# Substitutions in a nanobody against a PaaR repeat-containing protein

Target, a bacterial PaaR repeat-containing protein: MPPAARIGDKISHLATGVTPGPPTGTIGPPGGQALPPGTPGGPLLGVSSVLIGGKPAAVVGTVCVCEKPPQHAVLLLTNRIVPAVPPPLRRVLIGGHQAARRGDATTCKAVVSTGATTVLIGG

Starting nanobody (numbered sequentially, not by an antibody scheme): QVQLVESGGGLVQAGGSLRLSCAASGRGFIILSMGWFRQAPGKEREFVAAISMSSGYTYYADSVKGRFTISRDNAKNTVYLQMNSLKPEDTAVYYCAAVALAEDDPYYNPDIYWGQGTQVTVSS

Backbone model:
């Protein structure tokens, strides 16, 4: 069962084979910037009412920033943790959204490469 | 496919200003965000600025914050880069990029499309 992901956890592109390479980005908004006034909340900034190791839980739909390769920065709010393929039958929900965990993919095809080792997510 | 047309490049003296434009077109695509990259001779292409077309959320490289402003015109699928306080190190080919999603895409697989580039030269 992989560790739960939080705002601030790292994402990595796969290096050789299926092994994650060095971190290429972070779960959370680019540069920690506030969203424009009136921007819908939802899962985009994680679920701040649930802290895992002192950090807000990340879920499917939470934004990621990716800096390597640099062109992934243009994805902005479209780079997000995506649902697993095939869809999990029994992933726990946080704030009504599937909990994110290490190994989950992002829109830019990175994977979540860190997490809270004390909280394991099945599914 | 999505096509991007840049304009507004040229020669300008240090301390001057220049405004780049990039218009996106492509039937059957939704433009999600657009941005600018630059590449100086002998260097790798680097990120400059980007904007979300729907929300107006912007992000800037540290090297241009406070000097460059990205803006959008959704009616024209166009973005602008206002470049102020230009320095010789800003000299590069500037490339427009767009993140676009096919309207019939069942899996939310946006892709990145590129313009041909426009030269900006800042003389001292």
């Amino acid at each position: 069962m992989p560790p739960a992901a939080r705002i601030g956890d790292k994402i990595s592109h796969l290096a050789t084979g299926v092994t994650p390479g060095p971190p290429t980005g972070t779960i959370g908004p680019p540069g920690g910037q506030a969203l424009p006034p009136g921007t819908p909340g939802g899962p985009l900034l994680g679920v701040s009412s649930v802290l895992i190791g002192g950090k807000p839980a990340a879920v499917v739909g939470t934004v990621c920033v990716c800096e390597k390769p640099p062109q992934h920065a243009v994805l902005l709010l479209t780079n997000r943790i995506v649902p697993a393929v095939p869809p999990p039958l029994r992933r726990v929900l946080i704030g009504g959204h599937q909990a994110a965990r290490r190994g989950d993919a992002t829109t830019c095809k990175a994977v979540v490469s860190t997490g809270a080792t004390t909280v394991l997510i099945g599914g | 496919q999505v096509q991007l047309v840049e304009s507004g490049g040229g020669l300008v003296q240090a301390g001057g200003s220049l405004r780049l434009s990039c218009a996106a077109s492509g039937r059957g695509f939704i433009i999600l965000s657009m941005g600018w990259f630059r590449q100086a001779p002998g260097k790798e292409r680097e990120f400059v600025a980007a904007i979300s077309m729907s929300s107006g959320y912007t992000y800037y490289a540290d090297s241009v914050k406070g000097r460059f402003t990205i803006s959008r015109d959704n009616a024209k699928n166009t973005v602008y880069l206002q470049m102020n306080s230009l320095k010789p190190e800003d000299t590069a080919v500037y490339y427009c990029a767009a993140v676009a999603l096919a309207e019939d895409d069942p899996y939310y697989n946006p892709d990145i499309y590129w313009g041909q580039g426009t030269q900006v030269t800042v003389s001292s």

All structures and effects on binding described here are computational predictions, not measurements.

## Y57N

Tyr57, in the nanobody's CDR2, lies against target loop residues Pro30, Gln33, Leu35, Pro36 and Leu77, and hydrogen-bonds to Gln33 and the Pro30 backbone. Replacing it with asparagine is predicted to impair binding severely. The mutant cannot be placed reliably on the target, probably because a short polar amide cannot cover the prolines and leucines that the ring spans. The starting design remains the incumbent.

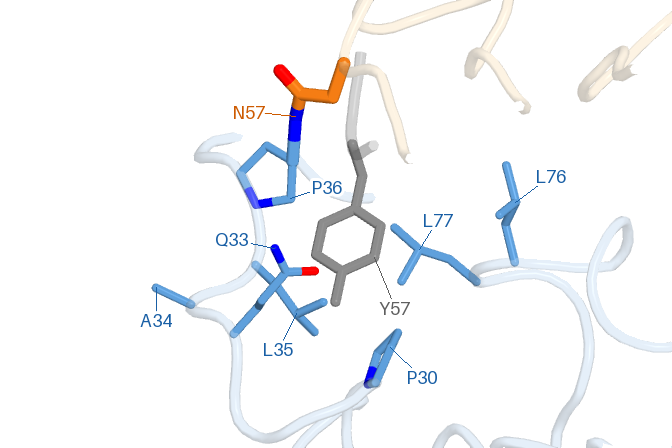
Y57N, with the old side chain in gray, the new one in orange and target residues, including Pro30, Gln33 and Leu77, in blue. In every panel, a dashed line is a polar contact in that particular model; the text follows the consensus of the predictions, so the two can differ.

## S52F

Ser52 of CDR2 only grazes target Leu76. With phenylalanine here, binding is predicted to be greatly impaired, and the substitution is dropped. No dependable model of the complex emerges, which suggests that there is too little room for a ring, despite the hydrophobic neighbor.

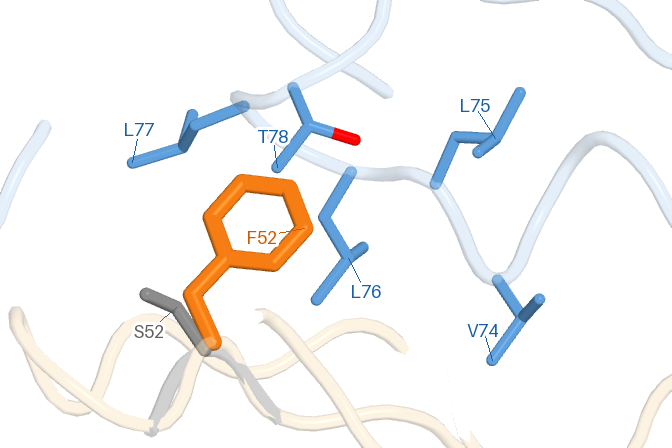
S52F overlaid on the incumbent's pose, beside target residues Val74 to Thr78.

## Y57F

This substitution removes only the hydroxyl of nanobody Tyr57, the residue that hydrogen-bonds to target Pro30 and Gln33. It is predicted to improve binding, and the mutant becomes the incumbent. Phe57 loses both hydrogen bonds but keeps the ring's other contacts and adds target Leu76. Nonpolar packing therefore seems to matter more here than the hydrogen bonds, which may not repay the cost of stripping water from the hydroxyl.

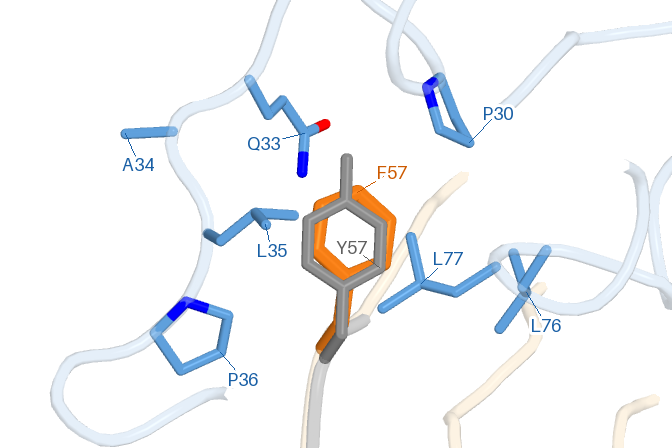
Y57F among target Pro30, Gln33, Leu35, Pro36, Leu76 and Leu77.

## S55Q

Ser55, also in CDR2, makes marginal contact with target Pro36, Thr39 and Leu77. Glutamine is predicted to impair binding sharply, so serine stays. The mutant's position on the target is uncertain, but its longer side chain may crowd the loops that serine just reaches.

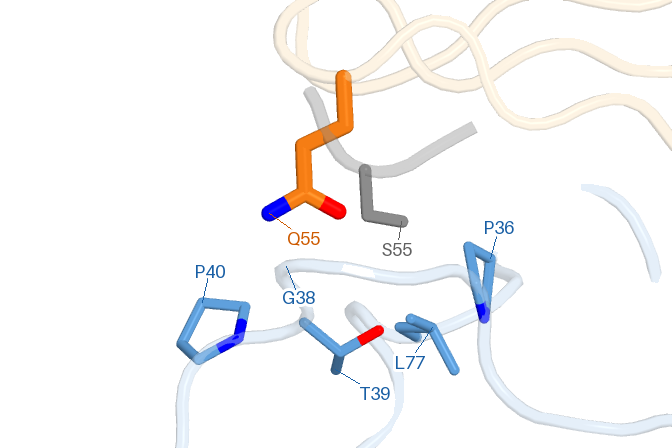
S55Q near target Pro36, Thr39, Pro40 and Leu77.

## F57D

Aspartate replaces the incumbent's Phe57, which covers target Pro30, Gln33, Leu35, Pro36, Leu76 and Leu77. The prediction is strongly impaired binding, and the mutant is discarded. It yields no trustworthy bound structure. A likely cause is the loss of the ring's surface, compounded by a charge facing a largely nonpolar patch.

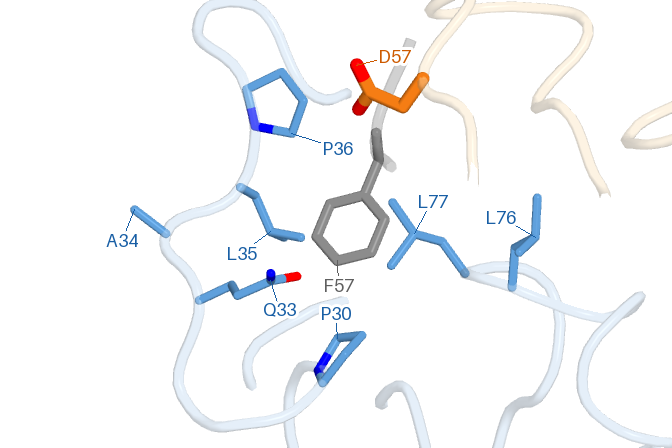
F57D with target Pro30, Gln33 to Pro36, Leu76 and Leu77.

## T58H

Thr58 of CDR2 hydrogen-bonds through its backbone to target Gln33. Histidine in its place is predicted to impair binding and is not retained. His58 makes no persistent target contact, and a hydrogen bond from nanobody Tyr59 to target Glu67 also disappears. The β-branched threonine may hold this stretch of backbone in shape, so a side chain can matter even when the main chain makes the contact.

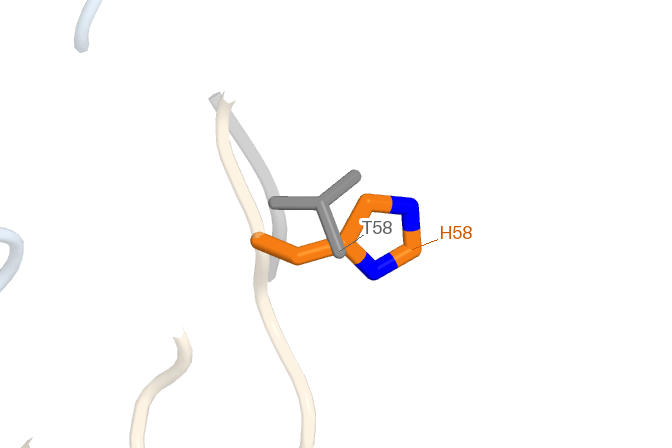
T58H, with no target residue near enough to be drawn.

## F57M

Methionine offers a flexible hydrophobic chain in place of nanobody Phe57, which bridges the target's Pro30 to Pro36 segment and its Leu76 and Leu77. Binding is predicted to be heavily impaired, and Phe57 is kept. No well-defined complex is obtained. Hydrophobicity alone appears insufficient without the broad, rigid face of a ring.

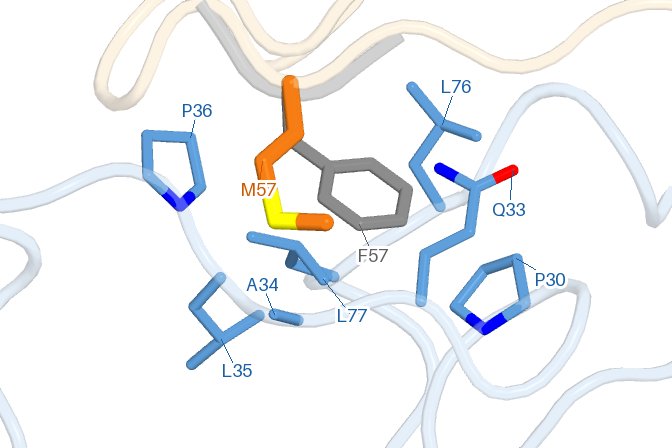
F57M superposed on the incumbent's pose, near target Pro30, Leu35, Pro36 and Leu77.

## I112N

Ile112, in CDR3, rests against Gln71 and Val74 of a target helix. The change to asparagine is predicted to impair binding severely, leaving the incumbent in place. The mutant has no reliable binding mode, plausibly because a polar amide is a poor cover for target Val74.

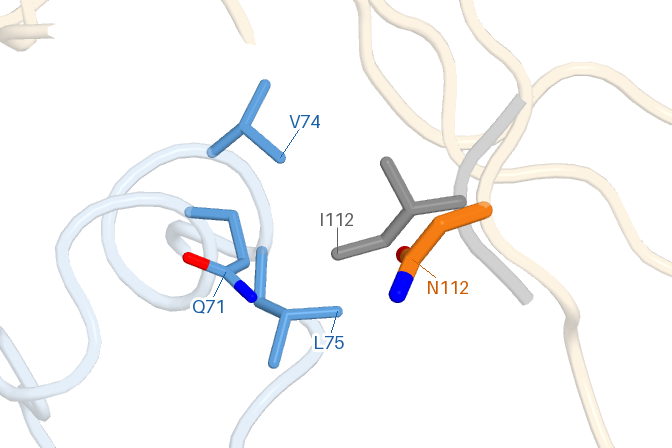
I112N laid onto the incumbent's pose, with target Gln71, Val74 and Leu75.

## V99A

Val99 of CDR3 contacts Val74 and Leu75 on the same target helix. Trimming it to alanine is predicted to improve binding, making Y57F+V99A the incumbent. Ala99 keeps only the Leu75 contact, while nanobody Ile112 gains one with target His72. The smaller side chain may let the helix settle more closely against CDR3.

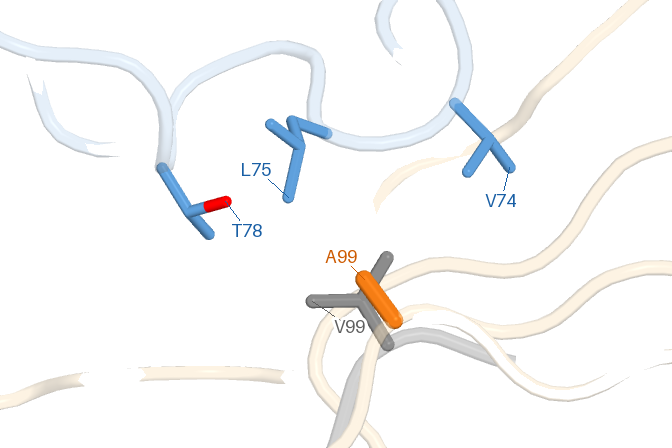
V99A beside target Val74, Leu75 and Thr78.

## L101I

Leu101 of CDR3 has no lasting contact with the target. Exchanging it for isoleucine leaves predicted binding essentially unchanged, and the substitution is not carried forward. Ile101 is likewise unengaged, which probably explains the tolerance. Nanobody Pro110 gains a contact with target Leu75, without evident benefit.

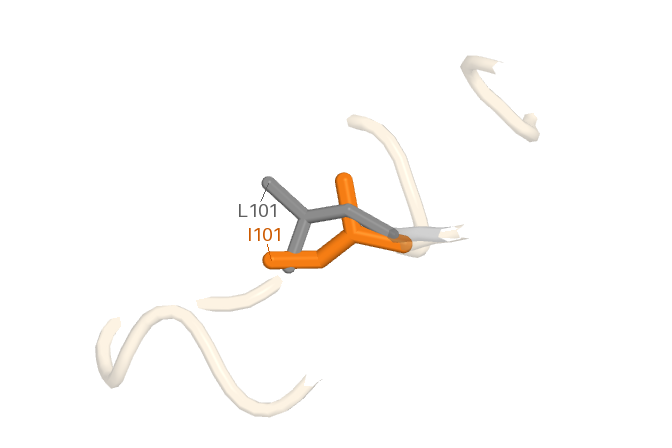
L101I, with no target residue within drawing distance.

## Y59M

In the incumbent, Tyr59 of CDR2 lies against target Pro30 and Gly31. Methionine is predicted to impair binding, so tyrosine is retained. Met59 touches target Pro30 and Leu76 but not Gly31, and the backbone hydrogen bond from nanobody Thr58 to target Gln33 is lost. The tyrosine may help keep CDR2 aligned with this target loop.

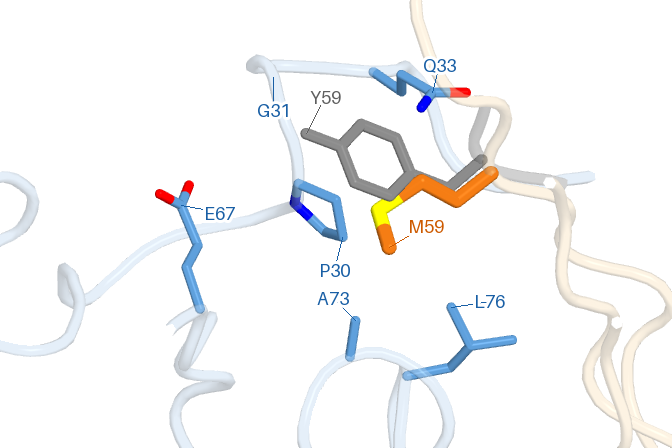
Y59M with target Pro30, Gly31, Gln33, Glu67, Ala73 and Leu76.

## F57L

Leucine replaces nanobody Phe57 at its contact with the target's proline- and leucine-rich patch. This mutant is predicted to have greatly impaired binding and is set aside. Its placement on the target is unresolved. As with methionine, an aliphatic side chain apparently cannot reproduce the flat surface of the ring.

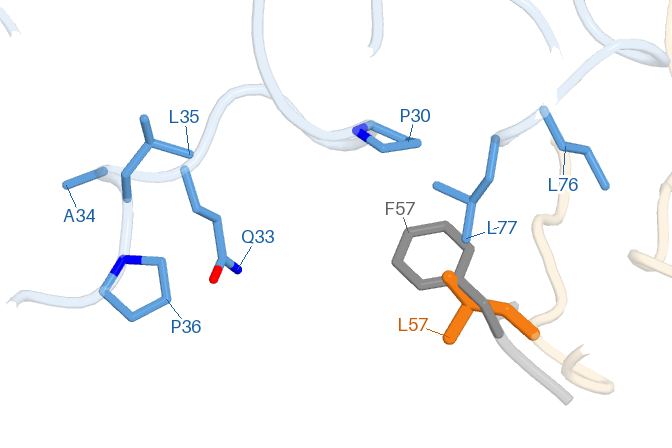
F57L amid target Pro30, Gln33, Leu35, Pro36, Leu76 and Leu77.

## G35Y

Gly35, in the nanobody's CDR1, only brushes target Val74. Introducing tyrosine is predicted to impair binding drastically, and glycine stays. No convincing complex is modelled. Nanobody Ser33, Phe37 and Ala50 already surround target Val74, so the added ring probably occupies space that the valine needs.

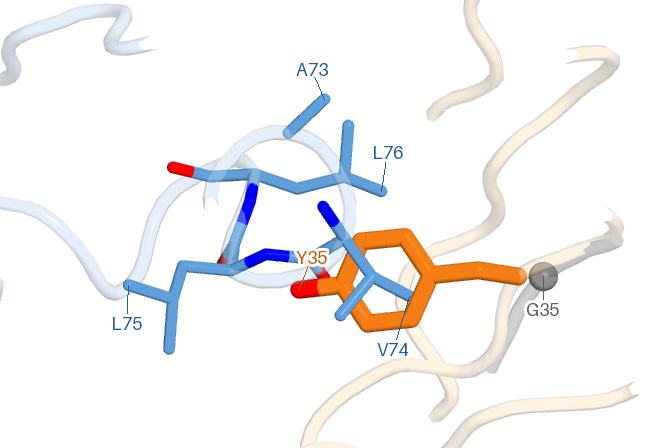
G35Y overlaid on the incumbent's pose, next to target Ala73 to Leu76.

## F57A

Alanine removes the ring with which nanobody Phe57 reaches target Pro30, Gln33, Leu35, Pro36, Leu76 and Leu77. Severely impaired binding is predicted, and the incumbent stands. The mutant finds no reliable orientation, presumably because a methyl group leaves most of the patch uncovered.

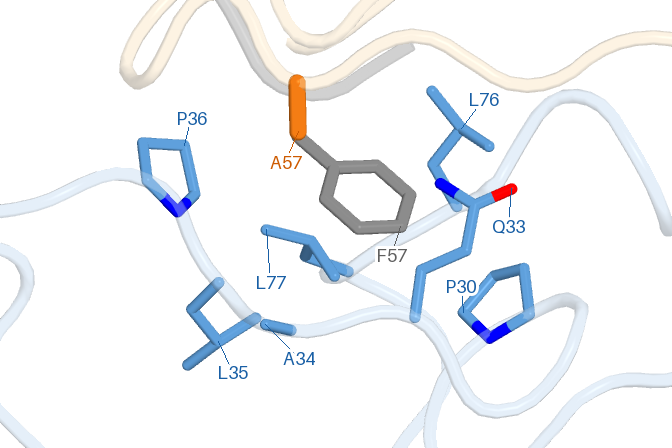
F57A superposed on the incumbent's pose, with target Pro30, Gln33 to Pro36, Leu76 and Leu77.

## S52D

Aspartate replaces nanobody Ser52, which lightly touches target Leu76. The substitution is predicted to improve binding and joins the incumbent. Asp52 sits against target Leu77, suggesting that a modest extension fits where phenylalanine does not. No salt bridge or hydrogen bond from Asp52 to the target appears, so the contacts do not explain whether its charge helps.

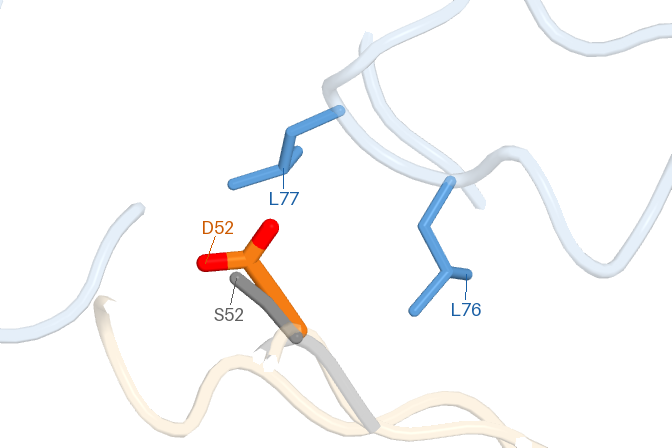
S52D beside target Leu76 and Leu77.

## S52D+Y57F+V99A

The best design overall carries these three substitutions: QVQLVESGGGLVQAGGSLRLSCAASGRGFIILSMGWFRQAPGKEREFVAAIDMSSGFTYYADSVKGRFTISRDNAKNTVYLQMNSLKPEDTAVYYCAAAALAEDDPYYNPDIYWGQGTQVTVSS

Together they are predicted to improve binding greatly over the starting nanobody, and the interface is modelled with confidence. It also includes a hydrogen bond from nanobody Asn109 to target Lys109 and a contact from nanobody Ile112 to target Leu75, neither traceable to a particular substitution.

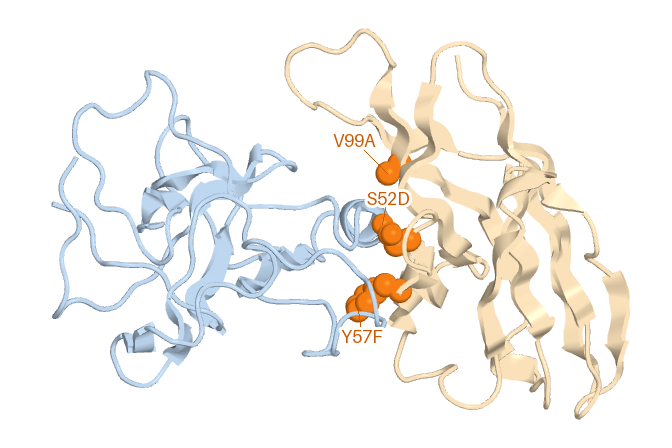
The final complex, with the target in pale blue, the nanobody in pale orange and the side chains of S52D+Y57F+V99A as orange spheres.

The predictions favor a binder that fits two adjoining, largely nonpolar surfaces. At the target loops bearing Pro30 to Pro36, Leu76 and Leu77, they call for an aromatic ring at nanobody position 57, with phenylalanine preferred to tyrosine. Nanobody Thr58 and Tyr59 are best kept, since the substitution tried at each costs the backbone hydrogen bond to target Gln33.

The target helix from Pro70 to Leu75 favors hydrophobic isoleucine at nanobody position 112 and small residues at 35 and 99. Nanobody Ser33, Phe37, Phe47, Ala50 and Trp114 also engage this helix, although no mutant tests them.

The predictions argue against nonaromatic side chains at nanobody position 57, a polar amide at 112, and much larger residues at 35, 52 and 55, where light contact need not mean spare room. At position 52, they favor the compact aspartate.